The starting design is a 66-residue minibinder that lays its fourth strand alongside a strand of its target, an Asp23/Gls24 family envelope stress response protein from Nocardioides. Every structure and binding outcome here is a prediction, with no affinity measurement behind it.

The target sequence: MSSPPSSPTTPADAAGSEPADRVAAAVLAVAGVDGLHGGAHGEVATYLPGRRVVGVRLRDPGCAVHVVLAWGVPIAGTAELVRRAVNGLVAGPVDVTIEDVSPPTVPAGPAS

The starting binder: QYYEEYDVELIFKDYNGNEVKEKHTAYIKNDGKELTAILKVDKDFFVTFRPKSEEFKNHILEGIKQ

Folding the sequences together gives this model.
């Protein structure tokens, strides 16, 4: 019958620019971090309109991030790098929780 | 139920095969269902572990070493 509007006025162009998105990207860029983790019950996230950022909880001040580390990395040293990366973006205390450690052989997923 | 304080030595190998030893004061709760460890990394920085696999739990427990 009628065509829907062709203008993309609904998608949020700022989807990757929220503070939680920047925190998530900074955490994932740290050497030794294999991923973000939502906690045992998926309870760790920042909730945004129509989506959530898993593994990041903004507290204002401060932030909590939950991660999976790669096998064989120094735990405290890697966690310190995560804290520093997040503190570049968010003032206040940063809590880091390590929910798991990946096995030594991760075949293909992260290469692409 | 509650955390007990331990001196722990965590031993890992990095990607180059070098042994990395980390010595920390840790606060550990093991209630038979879950192991939670809180490592004091700095005066104002604590890190929480919640290992999911028995293999990694055993790795942590070896670091406590009696």
């Amino acid at each position: 019958m009628s065509s829907p509007p062709s203008s993309p006025t609904t998608p949020a162009d700022a989807a990757g620019s929220e503070p939680a998105d920047r925190v998530a990207a900074a955490v994932l860029a740290v050497a030794g971090v294999d991923g973000l983790h939502g906690g045992a019950h998926g309870e760790v996230a920042t909730y945004l309109p129509g989506r959530r950022v898993v593994g990041v909880r903004l507290r204002d001040p401060g932030c909590a991030v939950h991660v999976v580390l790669a096998w064989g990395v120094p735990i405290a040293g890697t966690a310190e790098l995560v804290r520093r990366a997040v503190n570049g973006l968010v003032a206040g205390p940063v809590d880091v929780t390590i929910e798991d450690v990946s096995p030594p052989t991760v075949p293909a997923g992260p290469a692409s | 139920q509650y955390y007990e304080e331990y001196d722990v030595e965590l031993i890992f190998k990095d990607y180059n095969g070098n042994e990395v030893k980390e010595k920390h004061t840790a606060y550990i709760k093991n209630d038979g269902k879950e192991l939670t460890a809180i490592l004091k990394v700095d005066k104002d920085f604590f890190v929480t572990f919640r290992p999911k696999s028995e293999e990694f739990k055993n790795h942590i427990l070896e670091g406590i070493k009696q």

Binder T48 and R50 join the two strands through backbone hydrogen bonds to target V96 and I98. Binder F45 rests against target A79, E80, R83 and V96, while binder F12, V47 and F49 cover a nonpolar patch around target I75 and I98. Binder E22 hydrogen-bonds to the backbone of target I75 and A76. Further along, binder R50 and K52 form salt bridges with target E99, and binder F56 meets target V101. Each mutant is made from, and compared with, the best design so far, called the template.

Is swapping F to L at position 12 and K to G at position 52 harmful or helpful to the complex? Neither; it is predicted to be roughly neutral. Leucine keeps the first strand's contact with target I75 and adds P74. Glycine gives up a salt bridge to target E99 but gains a backbone hydrogen bond there, which may compensate. The template stays.

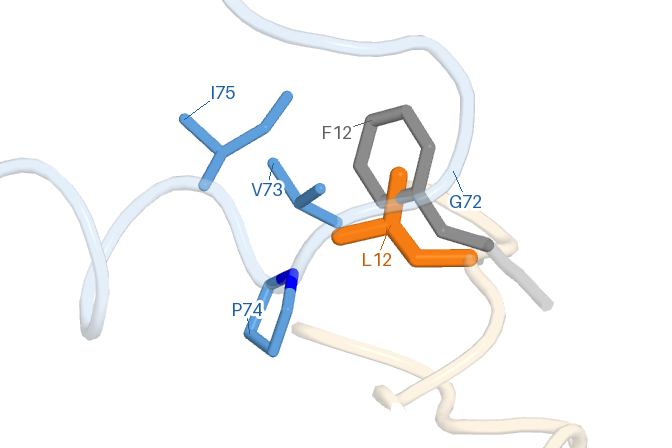
F to L at position 12, with the old side chain gray, the new one orange, and target G72, V73, P74 and I75 blue. Each close-up shows one of several predicted models, with close polar atoms joined by dashes; the text follows the consensus of the predictions, so the two can differ.

What is the net effect of E to L at position 22 with T to Y at position 48? A predicted loss in binding, with no reliable placement of the binder. Leucine cannot make glutamate's hydrogen bonds to the target backbone, and tyrosine may be too bulky beside target T97. Either could be responsible, and neither is kept.

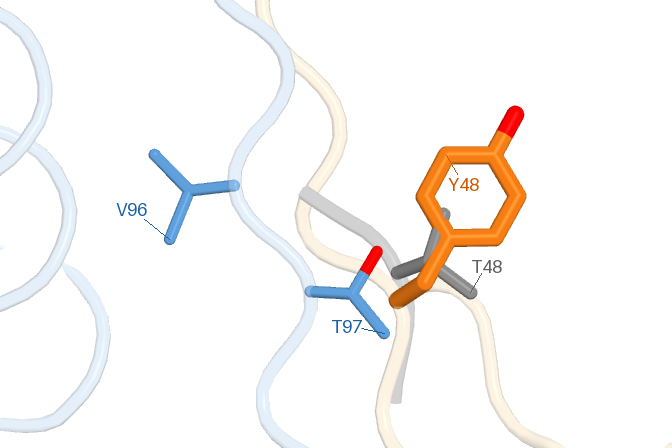
T to Y at position 48, beside target V96 and T97.

Does H to R at position 24 with R to N at position 50 weaken or strengthen the association? It does neither in the model. Position 24 only grazes target A76 with either residue. Asparagine loses the salt bridge to target E99 but preserves the backbone bond to I98, suggesting that strand pairing matters more here than charge. The template is unchanged.

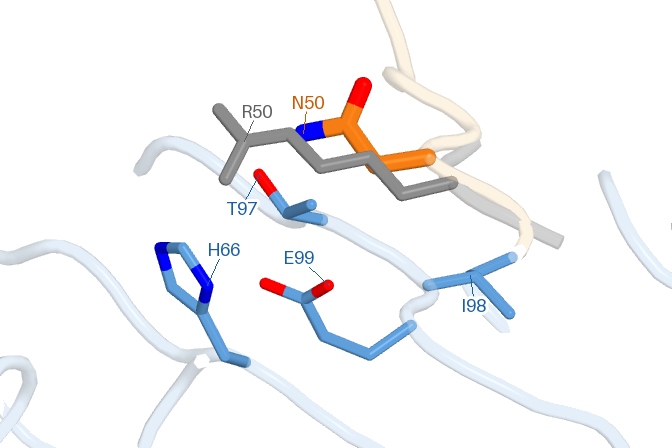
R to N at position 50, with target H66, T97, I98 and E99.

Does F to L at position 12 harm or help when paired with K to R at position 13? The prediction is roughly neutral, so neither swap is adopted. Leucine again covers target I75, this time also touching G72, and binder R13 makes a backbone hydrogen bond to target G72. A smaller hydrophobic residue seems adequate at position 12 in this template.

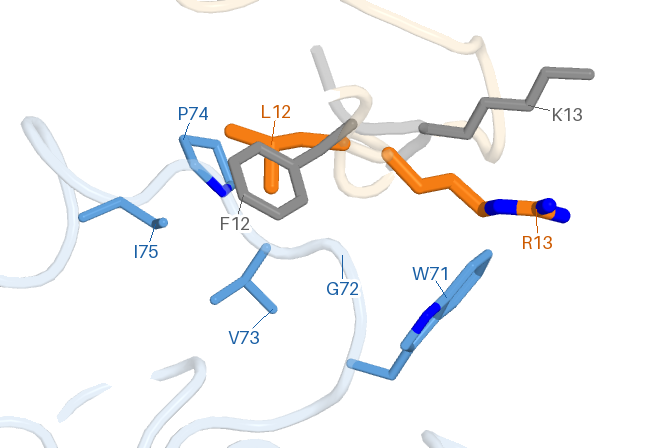
F to L at position 12 and K to R at position 13, near target W71 through I75.

What happens to binding with K to Y at position 13 and R to K at position 50? No net effect is predicted. Tyrosine only brushes target G72 and V73. Lysine, though still positive, loses the salt bridge to target E99 while holding the backbone bond to I98. The starting design remains the template.

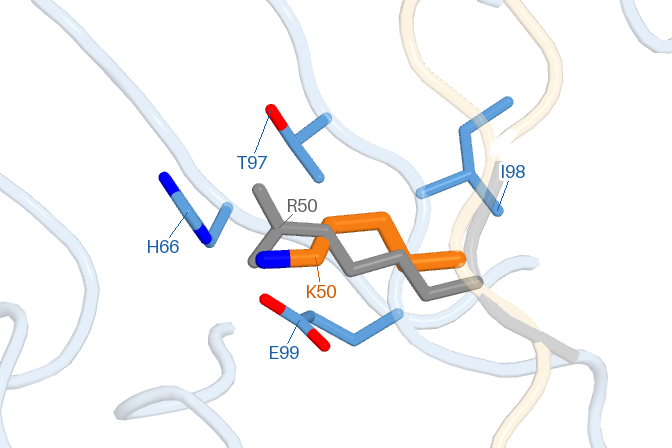
R to K at position 50, with target H66, T97, I98 and E99.

Is the association weaker or stronger with F to Q at position 12 and F to Y at position 45? It is predicted to be weaker, and the mutant has no dependable docked position. Both swaps add polarity where phenylalanine lay against the target, at I75 and around A79 and V96 respectively. Burying polar groups may be costly, though this rejected pair cannot apportion the blame.

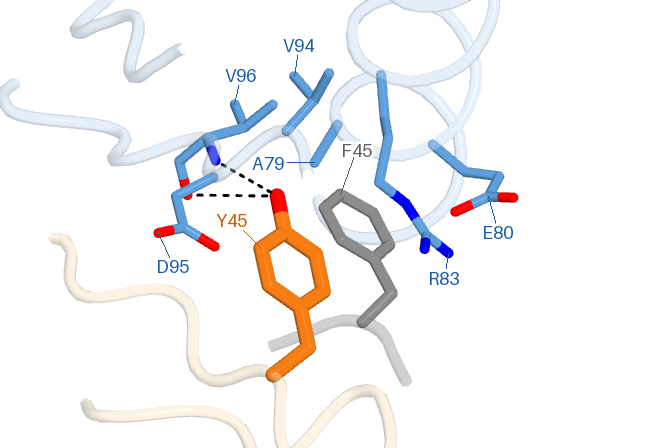
F to Y at position 45, among target A79, E80, R83 and V96.

Is R to A at position 50 harmful or helpful? Neither, by the computed result, and the template stands. Alanine loses the contact with target T97 and the salt bridge to E99, yet its backbone still bonds to I98. Nearby, binder K52 and S53 gain hydrogen bonds to target E99 and D100. Like asparagine and lysine, alanine suggests that the arginine side chain is dispensable in this setting.

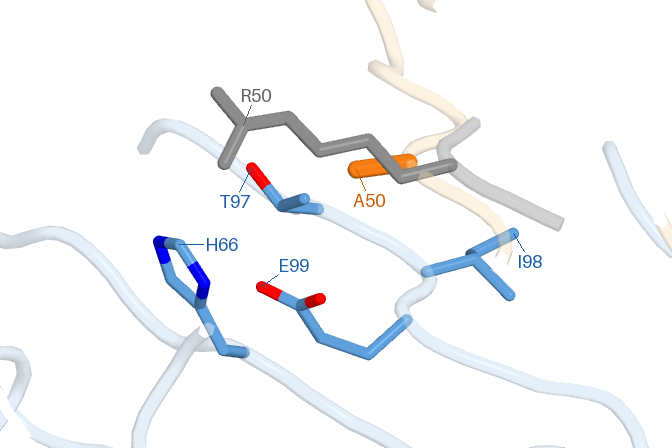
R to A at position 50, with target H66, T97, I98 and E99.

What is the net effect of F to Y at position 45 alone? A loss in predicted binding, again without a trustworthy arrangement of the complex. The only addition is a hydroxyl, so the site between the target's helix and V96 probably lacks the room or the partners to suit it. This swap, also discarded, could by itself account for the earlier loss alongside glutamine.

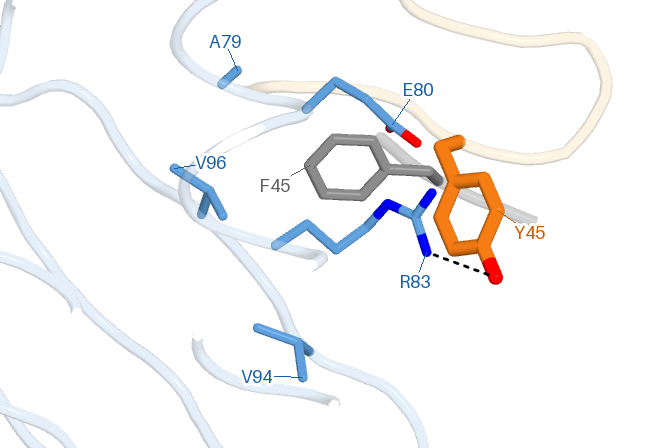
F to Y at position 45, with target A79, E80, R83, V94 and V96.

Does F to L at position 49 with K to R at position 52 weaken or strengthen the association? It greatly strengthens the modelled association, and this mutant becomes the template. Leucine keeps target I98 but lets go of I75. Arginine retains the salt bridge to target E99, adds a backbone bond there, and trades contact with D100 for H37 and A40. Binder F56 also gains target I98 and D100. A smaller strand residue and a longer loop residue may let the surfaces settle together, but their contributions cannot be separated.

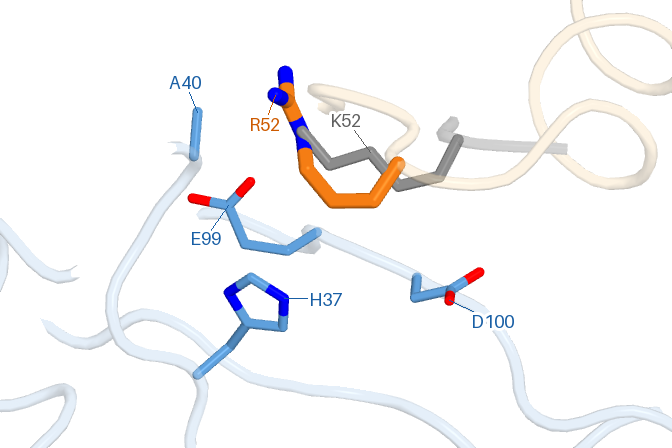
K to R at position 52, with target H37, A40, E99 and D100.

Is P to H at position 51 harmful or helpful to the complex? Very harmful, according to the prediction. Both residues merely skim target E99, but with histidine, binder R52 loses its backbone bond to that glutamate, and binder F56 and V20 leave target I98 and P74 respectively. Proline stays; its rigid ring probably holds the loop in shape for its neighbors.

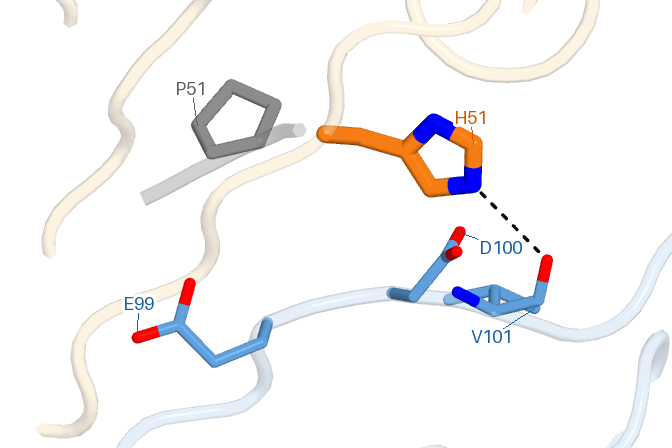
P to H at position 51, near target E99, D100 and V101.

How does binding change with L to S at position 10 and E to D at position 22? A large loss is predicted, and both swaps are dropped. Binder E22 lay against target P74, I75 and A76 and bonded to the backbone of the last two. Aspartate, one carbon shorter, holds none of these, which suggests that reach matters as well as charge. Serine loses a faint contact with target I75 and might also loosen the binder's core.

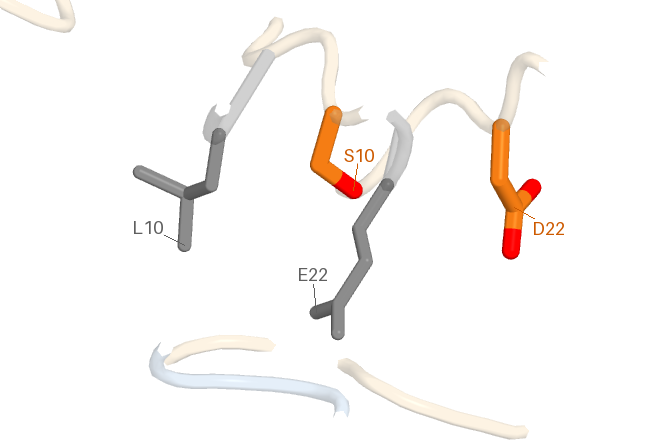
E to D at position 22 and L to S at position 10, with the old binder laid onto the new pose.

Do L to R at position 10 and F to V at position 56 weaken or strengthen the association? They weaken it in the model, so the template holds. Binder F56 spanned target I75 and I98 through V101, whereas valine reaches only W71 and V101. Arginine settles against target I75 as binder F12 leaves it. Both the lost ring and a charge beside a nonpolar patch are plausible costs.

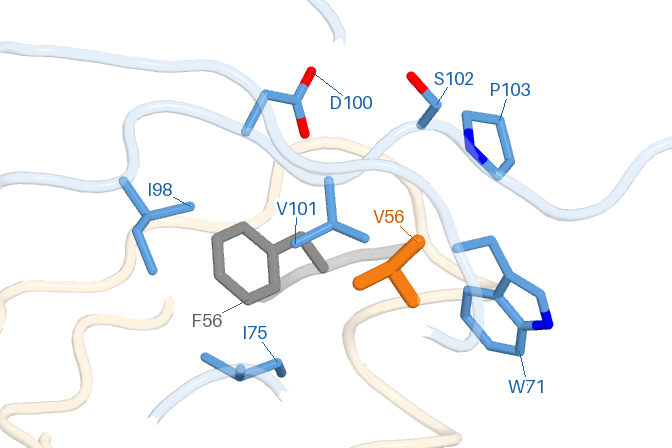
F to V at position 56, with target W71, I75, I98, D100 and V101.

Is H to F at position 24 with V to W at position 41 harmful or helpful? It is computed to be about neutral, and is not carried forward. Neither ring finds much to hold: phenylalanine makes no lasting contact, and tryptophan touches target A76 more lightly than valine did. A new salt bridge from binder K43 to target E80 may offset lost contacts with target P74, V96 and I98.

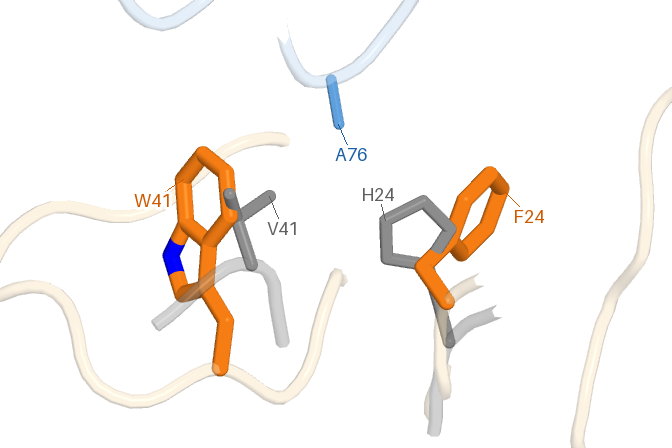
V to W at position 41 and H to F at position 24, near target A76.

What is the net effect of K to Y at position 13 with H to I at position 59? A gain in predicted binding, making this the new template. Isoleucine, on the binder's helix, lies against target W71, where histidine had no consistent partner. Position 13 also gains a hydrogen bond to that tryptophan through its backbone. A nonpolar side chain suits the broad ring, though this pair alone does not show which swap matters.

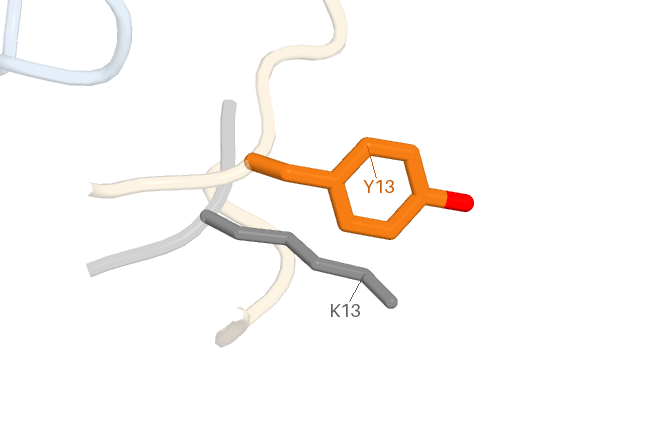
K to Y at position 13, with no target residue close enough to be drawn.

Does R to I at position 50 with F to H at position 56 weaken or strengthen the association? It sharply weakens the predicted association, leaving the binder's position uncertain. Isoleucine cannot form arginine's salt bridge to target E99, and histidine is a smaller, more polar cover for target I98 through V101. Earlier tolerance at position 50 casts suspicion on histidine, but that was in a different template. Both swaps are set aside.

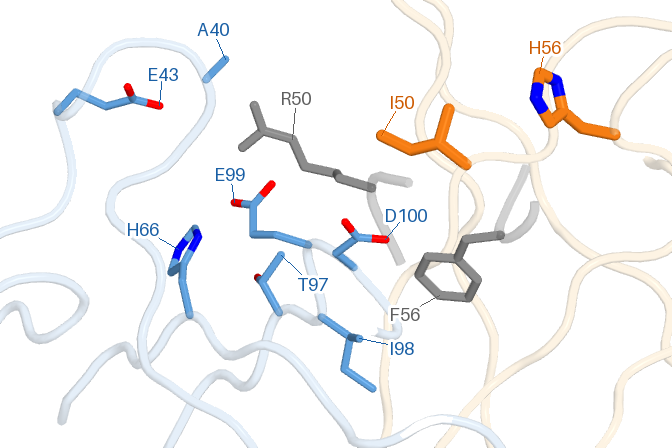
R to I at position 50 and F to H at position 56, laid onto the earlier design's pose near target E43 and T97 through D100.

Is Y to V at position 15 harmful or helpful? Neither, as modelled, so tyrosine remains. This loop residue goes from glancing contact with target W71 to equally light contact with P104 and T105. It appears to sit at the rim of the interface, where little depends on its size.

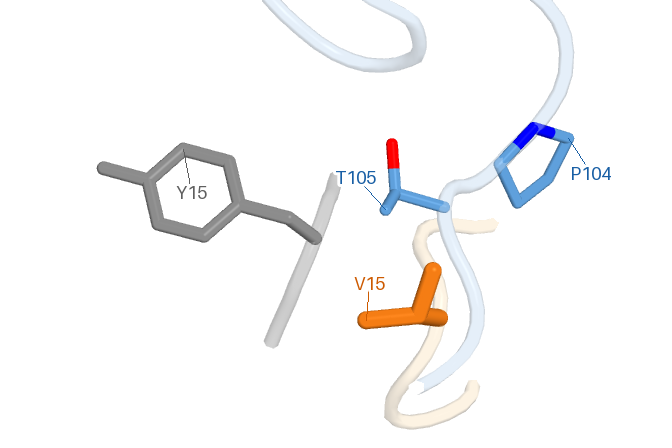
Y to V at position 15, near target P104 and T105, with the old binder laid onto the new pose.

What is the net effect of Y to K at position 13, restoring the original residue? A predicted gain, and the mutant takes over as template. The backbone hydrogen bond to target W71 survives, while binder V20 picks up target G72 and binder R52 picks up target H37. The contacts at position 13 do not explain the preference for lysine. Still, the result isolates H to I at position 59 as the useful half of the earlier pair.

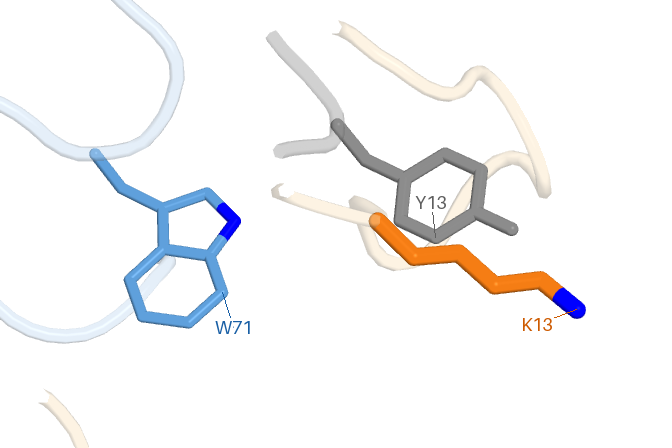
Y to K at position 13, beside target W71.

Does swapping F to Y at both positions 45 and 56 weaken or strengthen the association? It is predicted to weaken it greatly, and both phenylalanines stay. Binder Y45 gains a hydrogen bond to the backbone of target A79 but loses its close fit against A79 and V96. Binder Y56 keeps the same partners as before. Given the loss with Y45 alone, position 45 is the likelier cause, although a cost at 56 cannot be excluded.

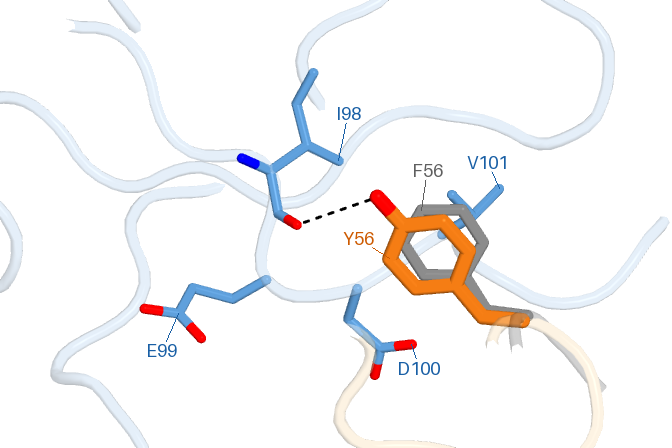
F to Y at position 56, against target I98, E99, D100 and V101.

Is F to W at position 12 harmful or helpful to the complex? Strongly harmful in the prediction, so it is not kept. In this template, binder F12 nestles among target W71, G72, I75 and V101. Tryptophan loses target V101, and binder D42 ends up near target E80, another negative charge. Since leucine was tolerated in the starting design, excess bulk is a reasonable explanation.

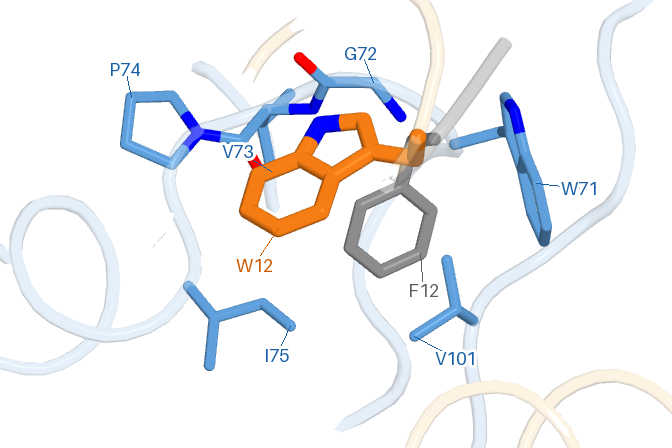
F to W at position 12, with target W71 through I75 and V101.

The best design overall carries F to L at position 49, K to R at position 52 and H to I at position 59. It is predicted to bind far better than the start, and its interface is modelled with confidence.

Its sequence: QYYEEYDVELIFKDYNGNEVKEKHTAYIKNDGKELTAILKVDKDFFVTLRPRSEEFKNIILEGIKQ

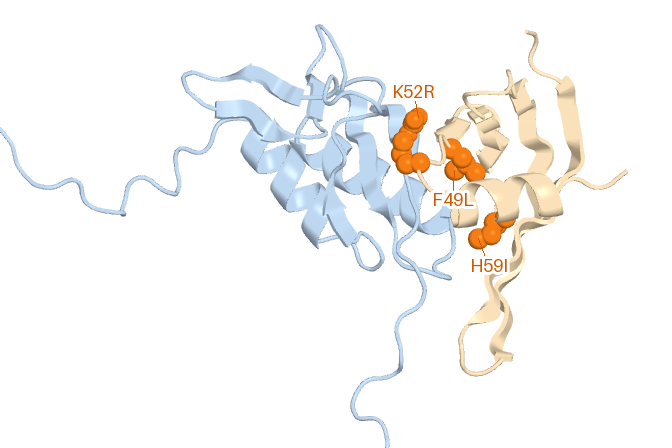
The whole final complex, with the target pale blue, the binder pale orange and the side chains that differ from the start as orange spheres.

For this target, the predictions favor a binder that pairs its backbone with target V96, I98 and E99 through positions 48, 50 and 52, and surrounds that seam with well-fitted nonpolar side chains. That means phenylalanine at 45 against the target's helix and V96, phenylalanine at 56 over target I98 through V101, phenylalanine at 12 beside target I75, and isoleucine at 59 on target W71. Leucine at 49 and arginine at 52 are favored as a pair, the arginine bridging to target E99. Glutamate at 22 appears to supply the reach for the target backbone at I75 and A76, and proline at 51 the shape of the loop.

Binder positions 15, 24 and 41 look more forgiving, as does 50 in the starting design. The predictions argue against a hydroxyl at 45, tryptophan at 12 and histidine at 51. On the evidence of paired swaps, they also disfavor a shorter or nonpolar residue at 22 and a smaller or more polar one at 56.